# Antibody Fv design against a bacterial Aha1-like protein

The target is a bacterial Activator of Hsp90 ATPase homologue 1/2-like C-terminal domain-containing protein.

Target sequence (residues cited without a prefix): MAIGENELVTTREFDVPRELVFRAWTTPELLARWWGPKGFTNTFHECDIRPGGTWTLIMHGPDGTDYPNHSVFVEVVAPERVVLDHLSGHEFRLTGTFEDLDGRTKVTFRQRFKLKEDFEQAKPYCVEANEQNLDRMGEVLAELAGS

Starting Fv (heavy chain H: and light chain L:, each numbered sequentially): VH: DVQLQESGPSLVKPSQTLSLTCSVTGDSIANKVWSWIRKFPGNRLEYMGYVTYEGRTNYNPSLKSRISITRDTSKNQYYLDLNSVTTEDTATYYCANGPLKYWGQGTLVTVSA VL: DIVLTQSPATLSVTPGNSVSLSCRASQSVSRVLHWYQQKSHESPRLLIKFASQLESGIPSRFSGSGSGTDFTLSINSVETEDFGMYFCQQSNELPFTFGGGTKLEIK

Predicted complex (target, then binder):
């Protein structure tokens, strides 16, 4: 885990080809299964995964609280990168990059906040939340690989 | 093209349950989120709540336990029940999709003795 | 609940002139503010989503701006079909809320 200028960077290596990682990020049914920290589930209103496409969802917290969530995809470059702008609550740009490591994948999950005060408020909670998010993605990837 | 149409009684007596149906055409309700909104005399709009494709609901706290939103995917319909109505519940009721892009034409429900 | 305050309550305009309508939120809604038009005996019609994105099929004389707490809907060269009610709506936080509306009427 690395912390930079208004950004949090989480990295993870997975024993799957990056095309599988890209599929987990760009298939709405799969994305809904892993998005968010532990205990969250998702209901998608719209999920148009292309540059300029809208992603509107409700995140359901473990205590039953619903959080409306709105994003716009900025880049979708198969099989190596997905970029989105999160427009609700704390605004940030999220970049997922998928580097090929000889058939394995290094995922970089980069969350760059628009405002420093939003970053400071989010930092105590997002470090663990982003690790949990990648744990959940890893579970989806393991399922896809064993199919 | 998604189309929504409200139906139900136009007059309800105080203390009764207001029950409305939203019929959806042009899309399946099974994979989407669906909302109810009402507009009071005097142009005040109130978001009432939604039902998700998993059957989860979220209701405006102002309606507390009086509201229920349910669905029947085999009929492609979803429903509003509002219990124990008073004259304060007189409004035009709209169904709408989750993003509030597609709206029904609205149905006026008057609560009167 | 997030209160959306629209001003003015009524705006009289001669067709061909331009107008701006204001929506102020009681706390930040980021960019998650939408604008609707409602004509007599019709349902609301989405014009602008996410403060500034023009909805498909809406004339380009409509535009939106703002973020945080202060938002503006602009209509360049008002046409006779533009008269009616205009509402802002936030979906940043539940419960979703609407402004009280601005009536646009012919002068």
């Amino acid at each position: 885990m690395a912390i930079g200028e208004n950004e949090l960077v989480t990295t993870r290596e997975f024993d799957v080809p990056r095309e599988l990682v890209f599929r987990a990020w760009t298939t709405p049914e799969l994305l809904a299964r892993w998005w968010g920290p532990k205990g969250f589930t998702n209901t998608f209103h719209e999920c148009d995964i292309r540059p300029g496409g809208t992603w509107t969802l409700i995140m359901h917290g473990p205590d039953g609280t619903d959080y409306p969530n709105h994003s716009v995809f900025v880049e979708v470059v198969a099989p190596e990168r997905v970029v989105l702008d999160h427009l609700s609550g704390h605004e940030f740009r999220l970049t997922g990059t998928f580097e090929d490591l000889d058939g394995r994948t290094k995922v970089t999950f980069r969350q760059r906040f628009k405002l420093k005060e939003d970053f400071e408020q989010a930092k105590p909670y997002c470090v663990e939340a982003n690790e949990q998010n990648l744990d959940r993605m890893g579970e989806v990837l393991a399922e896809l690989a064993g199919s | 093209d998604v189309q929504l149409q409200e139906s139900g009684p136009s007059l309800v007596k105080p203390s009764q349950t207001l029950s409305l149906t939203c019929s959806v055409t042009g899309d399946s309700i099974a994979n989407k989120v669906w909302s109810w909104i009402r507009k009071f005399p005097g142009n005040r709009l109130e978001y009432m709540g939604y039902v998700t494709y998993e059957g989860r609901t979220n209701y405006n706290p102002s309606l507390k336990s009086r509201i229920s939103i349910t669905r029947d995917t085999s009929k492609n319909q979803y429903y509003l029940d509002l219990n124990s109505v008073t004259t304060e519940d007189t409004a035009t009721y709209y169904c709408a999709n989750g993003p509030l892009k597609y709206w029904g034409q609205g149905t006026l429900v008057t609560v009167s003795a | 609940d997030i209160v959306l305050t629209q001003s003015p309550a009524t705006l009289s305009v001669t067709p061909g002139n331009s107008v701006s309508l204001s929506c102020r939120a009681s706390q930040s809604v980021s960019r998650v503010l939408h604008w609707y038009q409602q004509k007599s005996h019709e349902s609301p019609r989405l014009l602008i989503k996410f403060a500034s994105q023009l909805e498909s099929g809406i004339p380009s004389r409509f535009s939106g701006s703002g973020s945080g707490t202060d938002f503006t809907l602009s209509i360049n060269s008002v046409e006779t079909e533009d008269f009616g009610m205009y509402f802002c709506q936030q979906s940043n936080e539940l419960p979703f809320t609407f402004g009280g509306g601005t009536k646009l009427e012919i002068k």

Every structure and outcome here is a computed prediction, with no laboratory measurement behind it.

Variant 1. H:Arg56 to His in CDR-H2 is paired with L:Ser30 to Arg in CDR-L1. In the starting design, which is the first template, H:Arg56 packs against His60, while L:Ser30 hydrogen-bonds to the Gly89 backbone and rests on Glu91. Under these substitutions, predicted affinity for the target drops sharply. The variant cannot be placed reliably, so there are no new contacts to read. Histidine may be too short to replace the arginine, or the new arginine may crowd the target loop; this pair alone cannot say which.

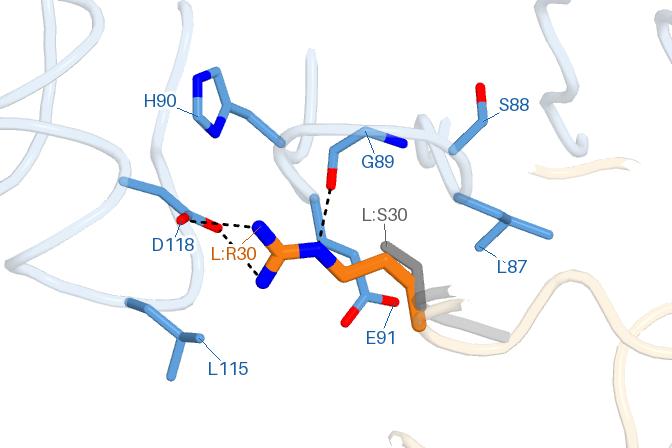
L:Ser30 to Arg beside Gly89, Glu91 and Asp118, with the old side chain in gray, the new one in orange and target residues in blue. Dashes in these pictures mark polar contacts in a single prediction; only those that persist from model to model count as bonds in the text.

Variant 2. L:Asn92 to Asp alters a CDR-L3 residue that hydrogen-bonds to the Gly89 backbone. Compared with the template, it is predicted to reduce affinity. The aspartate keeps that bond, and H:Tyr53 gains one to the Asn42 backbone, so the contacts do not explain the loss. Possibly a negative charge is unwelcome beside a loop that already carries Glu91.

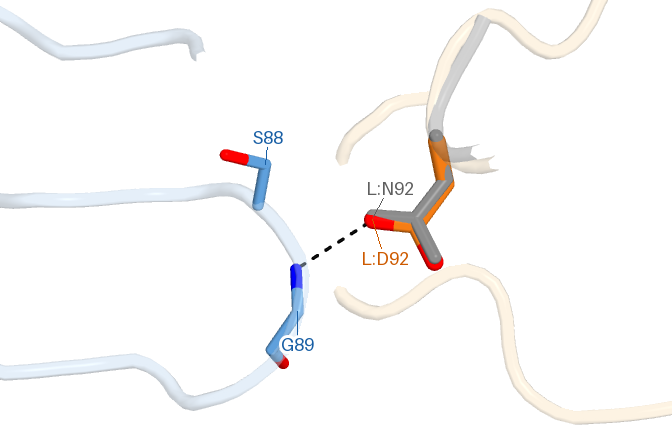
L:Asn92 to Asp, shown with Ser88 and Gly89.

Variant 3. H:Tyr50 to Asn replaces a CDR-H2 side chain that lies against Ile58 and hydrogen-bonds to Asp66. The variant is expected to bind the target far worse. No dependable pose emerges. Tyrosine offers a broad ring for the isoleucine and a hydroxyl at its tip for the carboxylate, and asparagine is probably too short to serve either partner.

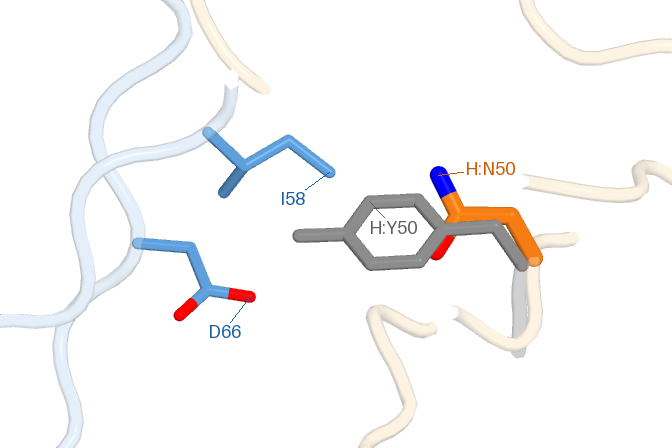
H:Tyr50 to Asn, overlaid on the earlier design's pose, with Ile58 and Asp66.

Variant 4. H:Tyr53 to Asn, also in CDR-H2, removes a ring that packs on Thr43 and a hydrogen bond to the Phe44 backbone. This variant is predicted to show stronger binding than the template. The asparagine stays against Thr43 and now hydrogen-bonds to it, as does the neighboring H:Thr52. A compact polar side chain may fit this exposed threonine more comfortably than a bulky ring. The variant becomes the template.

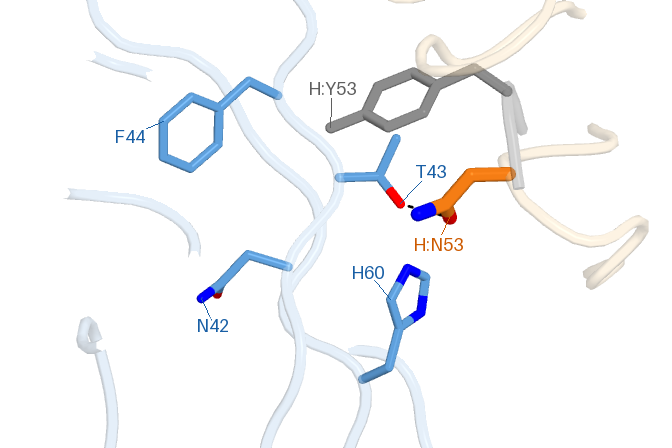
H:Tyr53 to Asn, shown with Asn42, Thr43 and Phe44.

Variant 5. L:Ser30 to Arg is now made alone, at the serine that contacts the Gly89 backbone and Glu91. Per the model, it probably leaves affinity about the same. The arginine preserves those contacts and adds a salt bridge to Asp118, which may be too exposed to solvent to contribute much. This points to H:Arg56 to His as the likelier cause of the loss in variant 1, although the template has since changed. L:Ser30 stays.

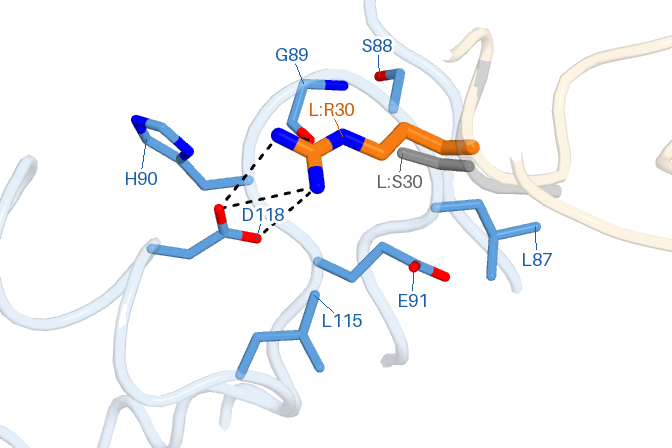
L:Ser30 to Arg, shown with Gly89, Glu91 and Asp118.

Variant 6. L:Val32 to Trp enlarges a CDR-L1 residue nestled against His70, Leu87 and Ser88. The prediction here is that binding is far down. The model finds no convincing arrangement for the complex. Valine seems to fill the space between the His70 strand and the adjacent loop, leaving little room for an indole ring.

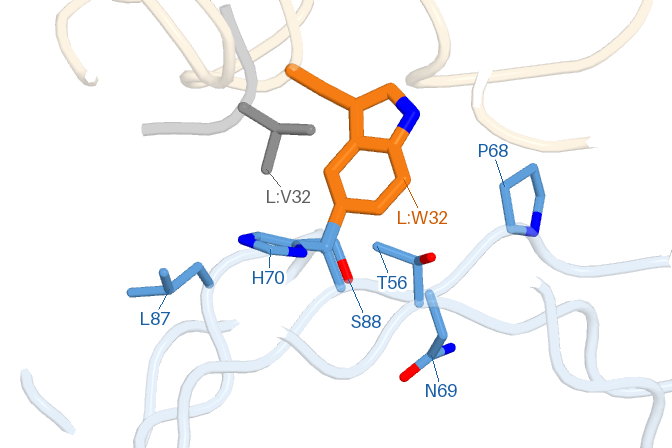
L:Val32 to Trp, shown with His70, Leu87 and Ser88.

Variant 7. H:Lys32 to Leu in CDR-H1 comes with L:Arg31 to His in CDR-L1. The lysine only grazes Thr43 and Phe44, whereas the arginine forms a salt bridge with Glu91. With both substitutions, computed affinity goes down. The leucine remains peripheral, the histidine makes a hydrogen bond to Glu91 in place of the salt bridge, and H:Thr52 and H:Asn53 lose their hydrogen bonds to Thr43, the latter its packing too. Weaker charge pairing is a plausible cause, but neither substitution is isolated.

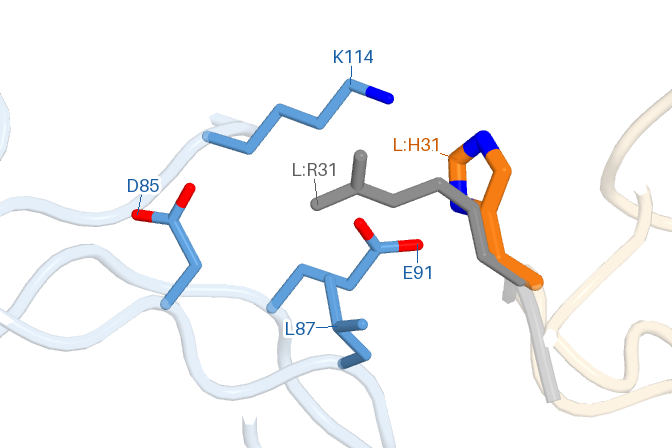
L:Arg31 to His, shown with Asp85, Glu91 and Lys114.

Variant 8. L:Asn92 to Leu puts a nonpolar side chain of similar size in place of the amide bonded to the Gly89 backbone. Relative to the template, it is predicted to weaken affinity greatly. The leucine leans on Ser88 but cannot make the hydrogen bond, and L:Phe50 loses contact with Thr54. Together with variant 2, this suggests that the position needs a side chain that is both polar and uncharged.

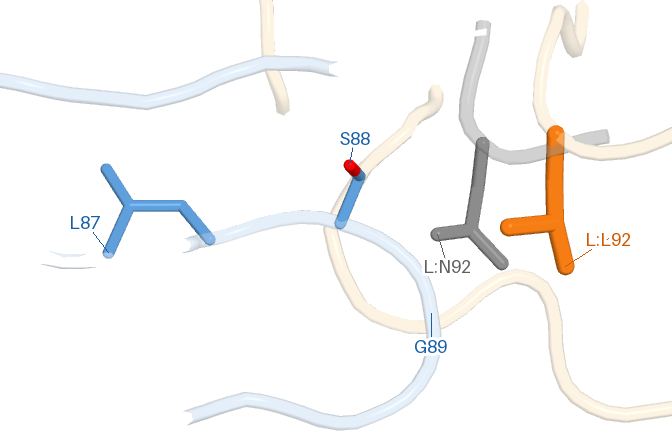
L:Asn92 to Leu, shown with Leu87, Ser88 and Gly89.

Variant 9. L:Leu94 to Val shortens a CDR-L3 side chain that sits on Asp66 and Pro68. The modelled variant binds the target worse. Valine only just reaches either residue. Both side chains are hydrophobic, so the likely issue is length: leucine extends far enough to cover the proline ring.

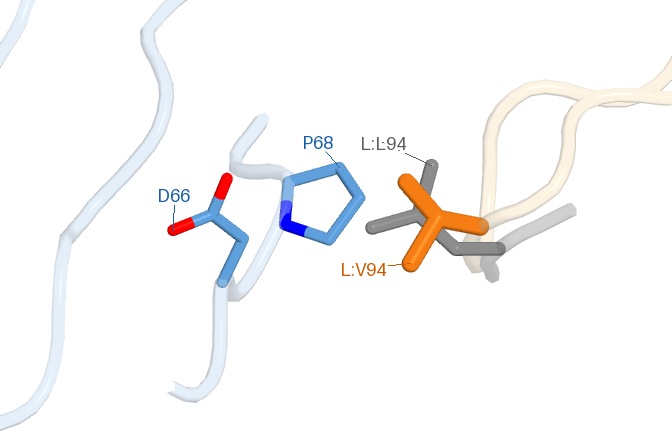
L:Leu94 to Val, shown with Asp66 and Pro68.

Variant 10. H:Asn53 to Thr is combined with L:Phe50 to Arg in CDR-L2. The asparagine hydrogen-bonds to and packs on Thr43, and the phenylalanine lies across Thr54, His70 and Leu87. The variant is expected to show much weaker binding than the template. It yields no trustworthy pose. Replacing an aromatic ring with a charge beside Leu87 looks the more disruptive change, but a contribution from the threonine cannot be excluded.

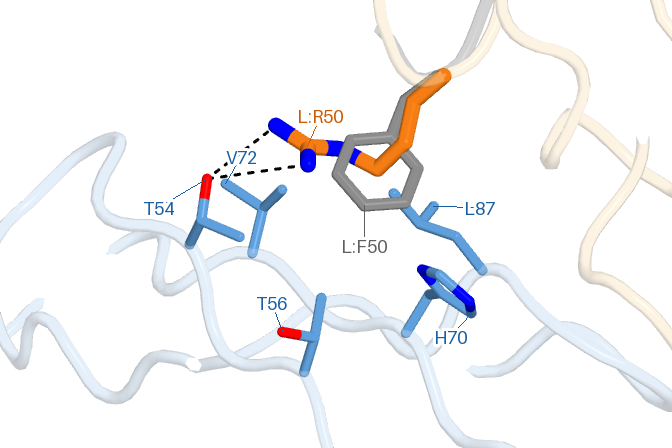
L:Phe50 to Arg, shown with Thr54, His70 and Leu87.

Variant 11. H:Pro99 to Glu changes the CDR-H3 residue that rests on His45. According to the model, it probably has little effect on affinity. The glutamate still packs on His45, though its charge comes close to that of Glu46. The retained packing may be what matters, with any repulsion softened by solvent. The template keeps its proline.

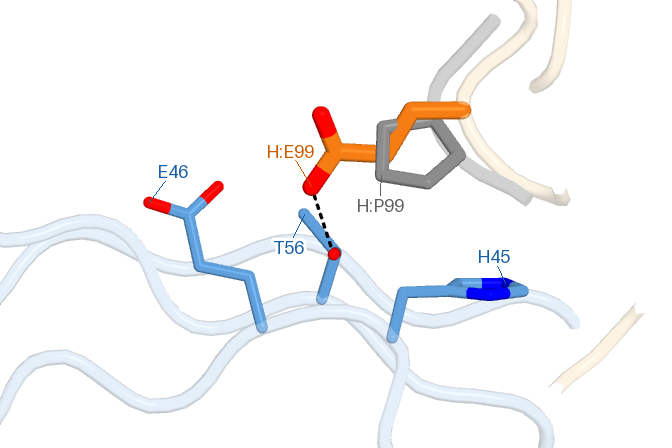
H:Pro99 to Glu, shown with His45, Glu46 and Thr56.

Variant 12. H:Thr52 to Pro affects a CDR-H2 residue that both packs on Thr43 and hydrogen-bonds to it. The computed call is a large fall in binding. Proline makes only glancing contact with Thr43, and H:Asn53 loses its bond and packing there as well. Besides lacking a hydroxyl, proline restricts the backbone and may reshape the whole loop.

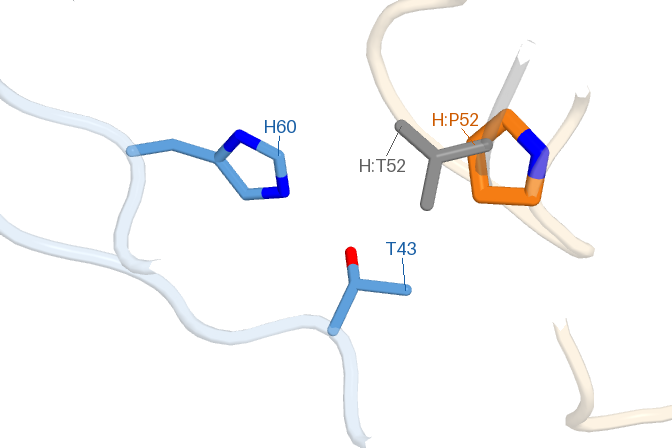
H:Thr52 to Pro, shown with Thr43 and His60.

Variant 13. H:Lys32 to Ser trims the lysine that skims Thr43 and Phe44. Under this substitution, predicted affinity holds roughly steady, and the template is unchanged. The serine packs on His45, while H:Thr52 and H:Asn53 give up the same Thr43 contacts as in variant 7. Either the new packing compensates or those contacts are dispensable. That shifts suspicion toward L:Arg31 to His in variant 7 and toward loop distortion in variant 12, and it cautions against crediting hydrogen bonds alone for variant 4.

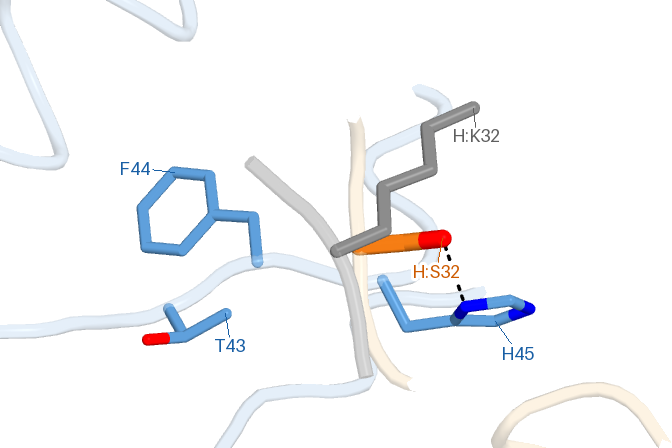
H:Lys32 to Ser, shown with Thr43, Phe44 and His45.

Variant 14. L:Gln53 to Met replaces a CDR-L2 residue that is hardly in contact with Thr54 and Val72. Against the template, it is predicted to enhance affinity. Methionine packs on Val72, and L:Lys49 comes to rest on Thr54. A flexible nonpolar side chain likely suits the methyl groups of this patch better than an amide does, extending the area covered by L:Phe50. The substitution is carried forward.

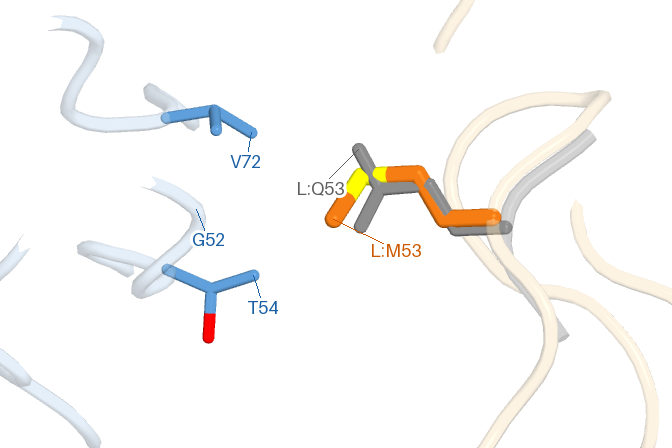
L:Gln53 to Met, shown with Gly52, Thr54 and Val72.

Variant 15. H:Lys101 to Phe in CDR-H3 accompanies L:Ser30 to Gly. The lysine has no consistent target contact, and the serine engages the Gly89 backbone and Glu91. The variant is predicted to bind the target better, and it becomes the template. Phenylalanine also makes no lasting contact, and glycine drops the Gly89 bond and merely brushes Glu91. Elsewhere, H:Lys32 gains packing on His45 and H:Pro99 on Thr56, and L:Arg31 is no longer close to the like charge of Lys114. Packing of H:Val33 on Thr43 and L:Lys49 on Thr54 is lost. The benefit may come indirectly from repositioned loops, and neither substitution can be credited alone.

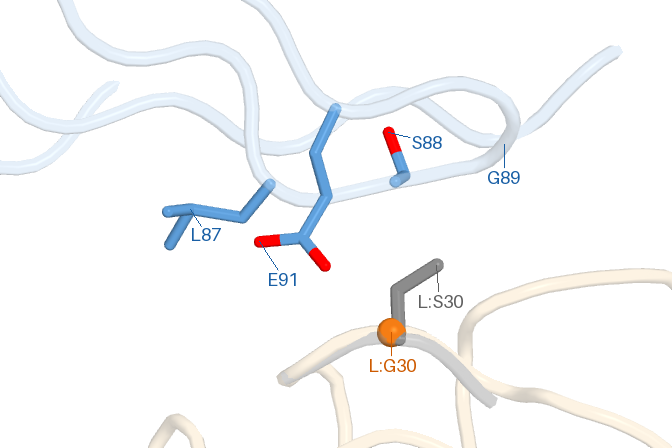
L:Ser30 to Gly, shown with Ser88, Gly89 and Glu91.

The best design overall is variant 15, which carries H:Tyr53 to Asn, H:Lys101 to Phe, L:Ser30 to Gly and L:Gln53 to Met. It is predicted to bind far better than the starting Fv, with a confidently modelled interface. In this structure L:Met53 packs on Thr54, the H:Val33 backbone hydrogen-bonds to His45, and H:Arg56 adds a hydrogen bond to His60 and a salt bridge to Asp66.

Final Fv: VH: DVQLQESGPSLVKPSQTLSLTCSVTGDSIANKVWSWIRKFPGNRLEYMGYVTNEGRTNYNPSLKSRISITRDTSKNQYYLDLNSVTTEDTATYYCANGPLFYWGQGTLVTVSA VL: DIVLTQSPATLSVTPGNSVSLSCRASQSVGRVLHWYQQKSHESPRLLIKFASMLESGIPSRFSGSGSGTDFTLSINSVETEDFGMYFCQQSNELPFTFGGGTKLEIK

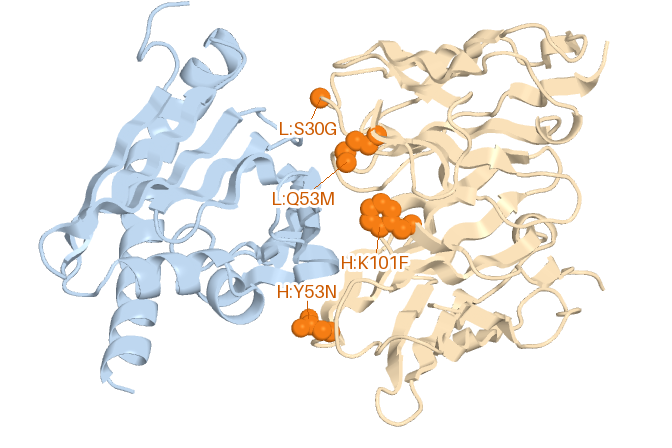
The whole final complex, with the target in pale blue, the binder in pale orange and side chains that differ from the start as orange spheres.

For this target, the predictions favor close-fitting packing across the exposed strands: H:Tyr50 reaching Ile58 and Asp66, a leucine-length side chain at L:94 over Pro68, a small hydrophobic one at L:32 against His70 and Leu87, and methionine at L:53 by Thr54 and Val72. L:Phe50 also appears worth keeping, though it is changed only in a pair. L:Ser91 on His70 and L:Phe96 on Pro68 persist from start to finish but are untested.

Around that core, the predictions favor neutral polar residues: asparagine at L:92 for the Gly89 backbone, and threonine at H:52 and asparagine at H:53 facing Thr43. Arginines at H:56 and L:31 complement Asp66 and Glu91, although the evidence for both comes from paired substitutions. L:30, H:32 and H:99 seem more tolerant, and an extra salt bridge from L:30 brings no clear gain. The changes to avoid are bulk at L:32, shorter side chains at H:50 or L:94, an acidic or nonpolar residue at L:92, and proline at H:52.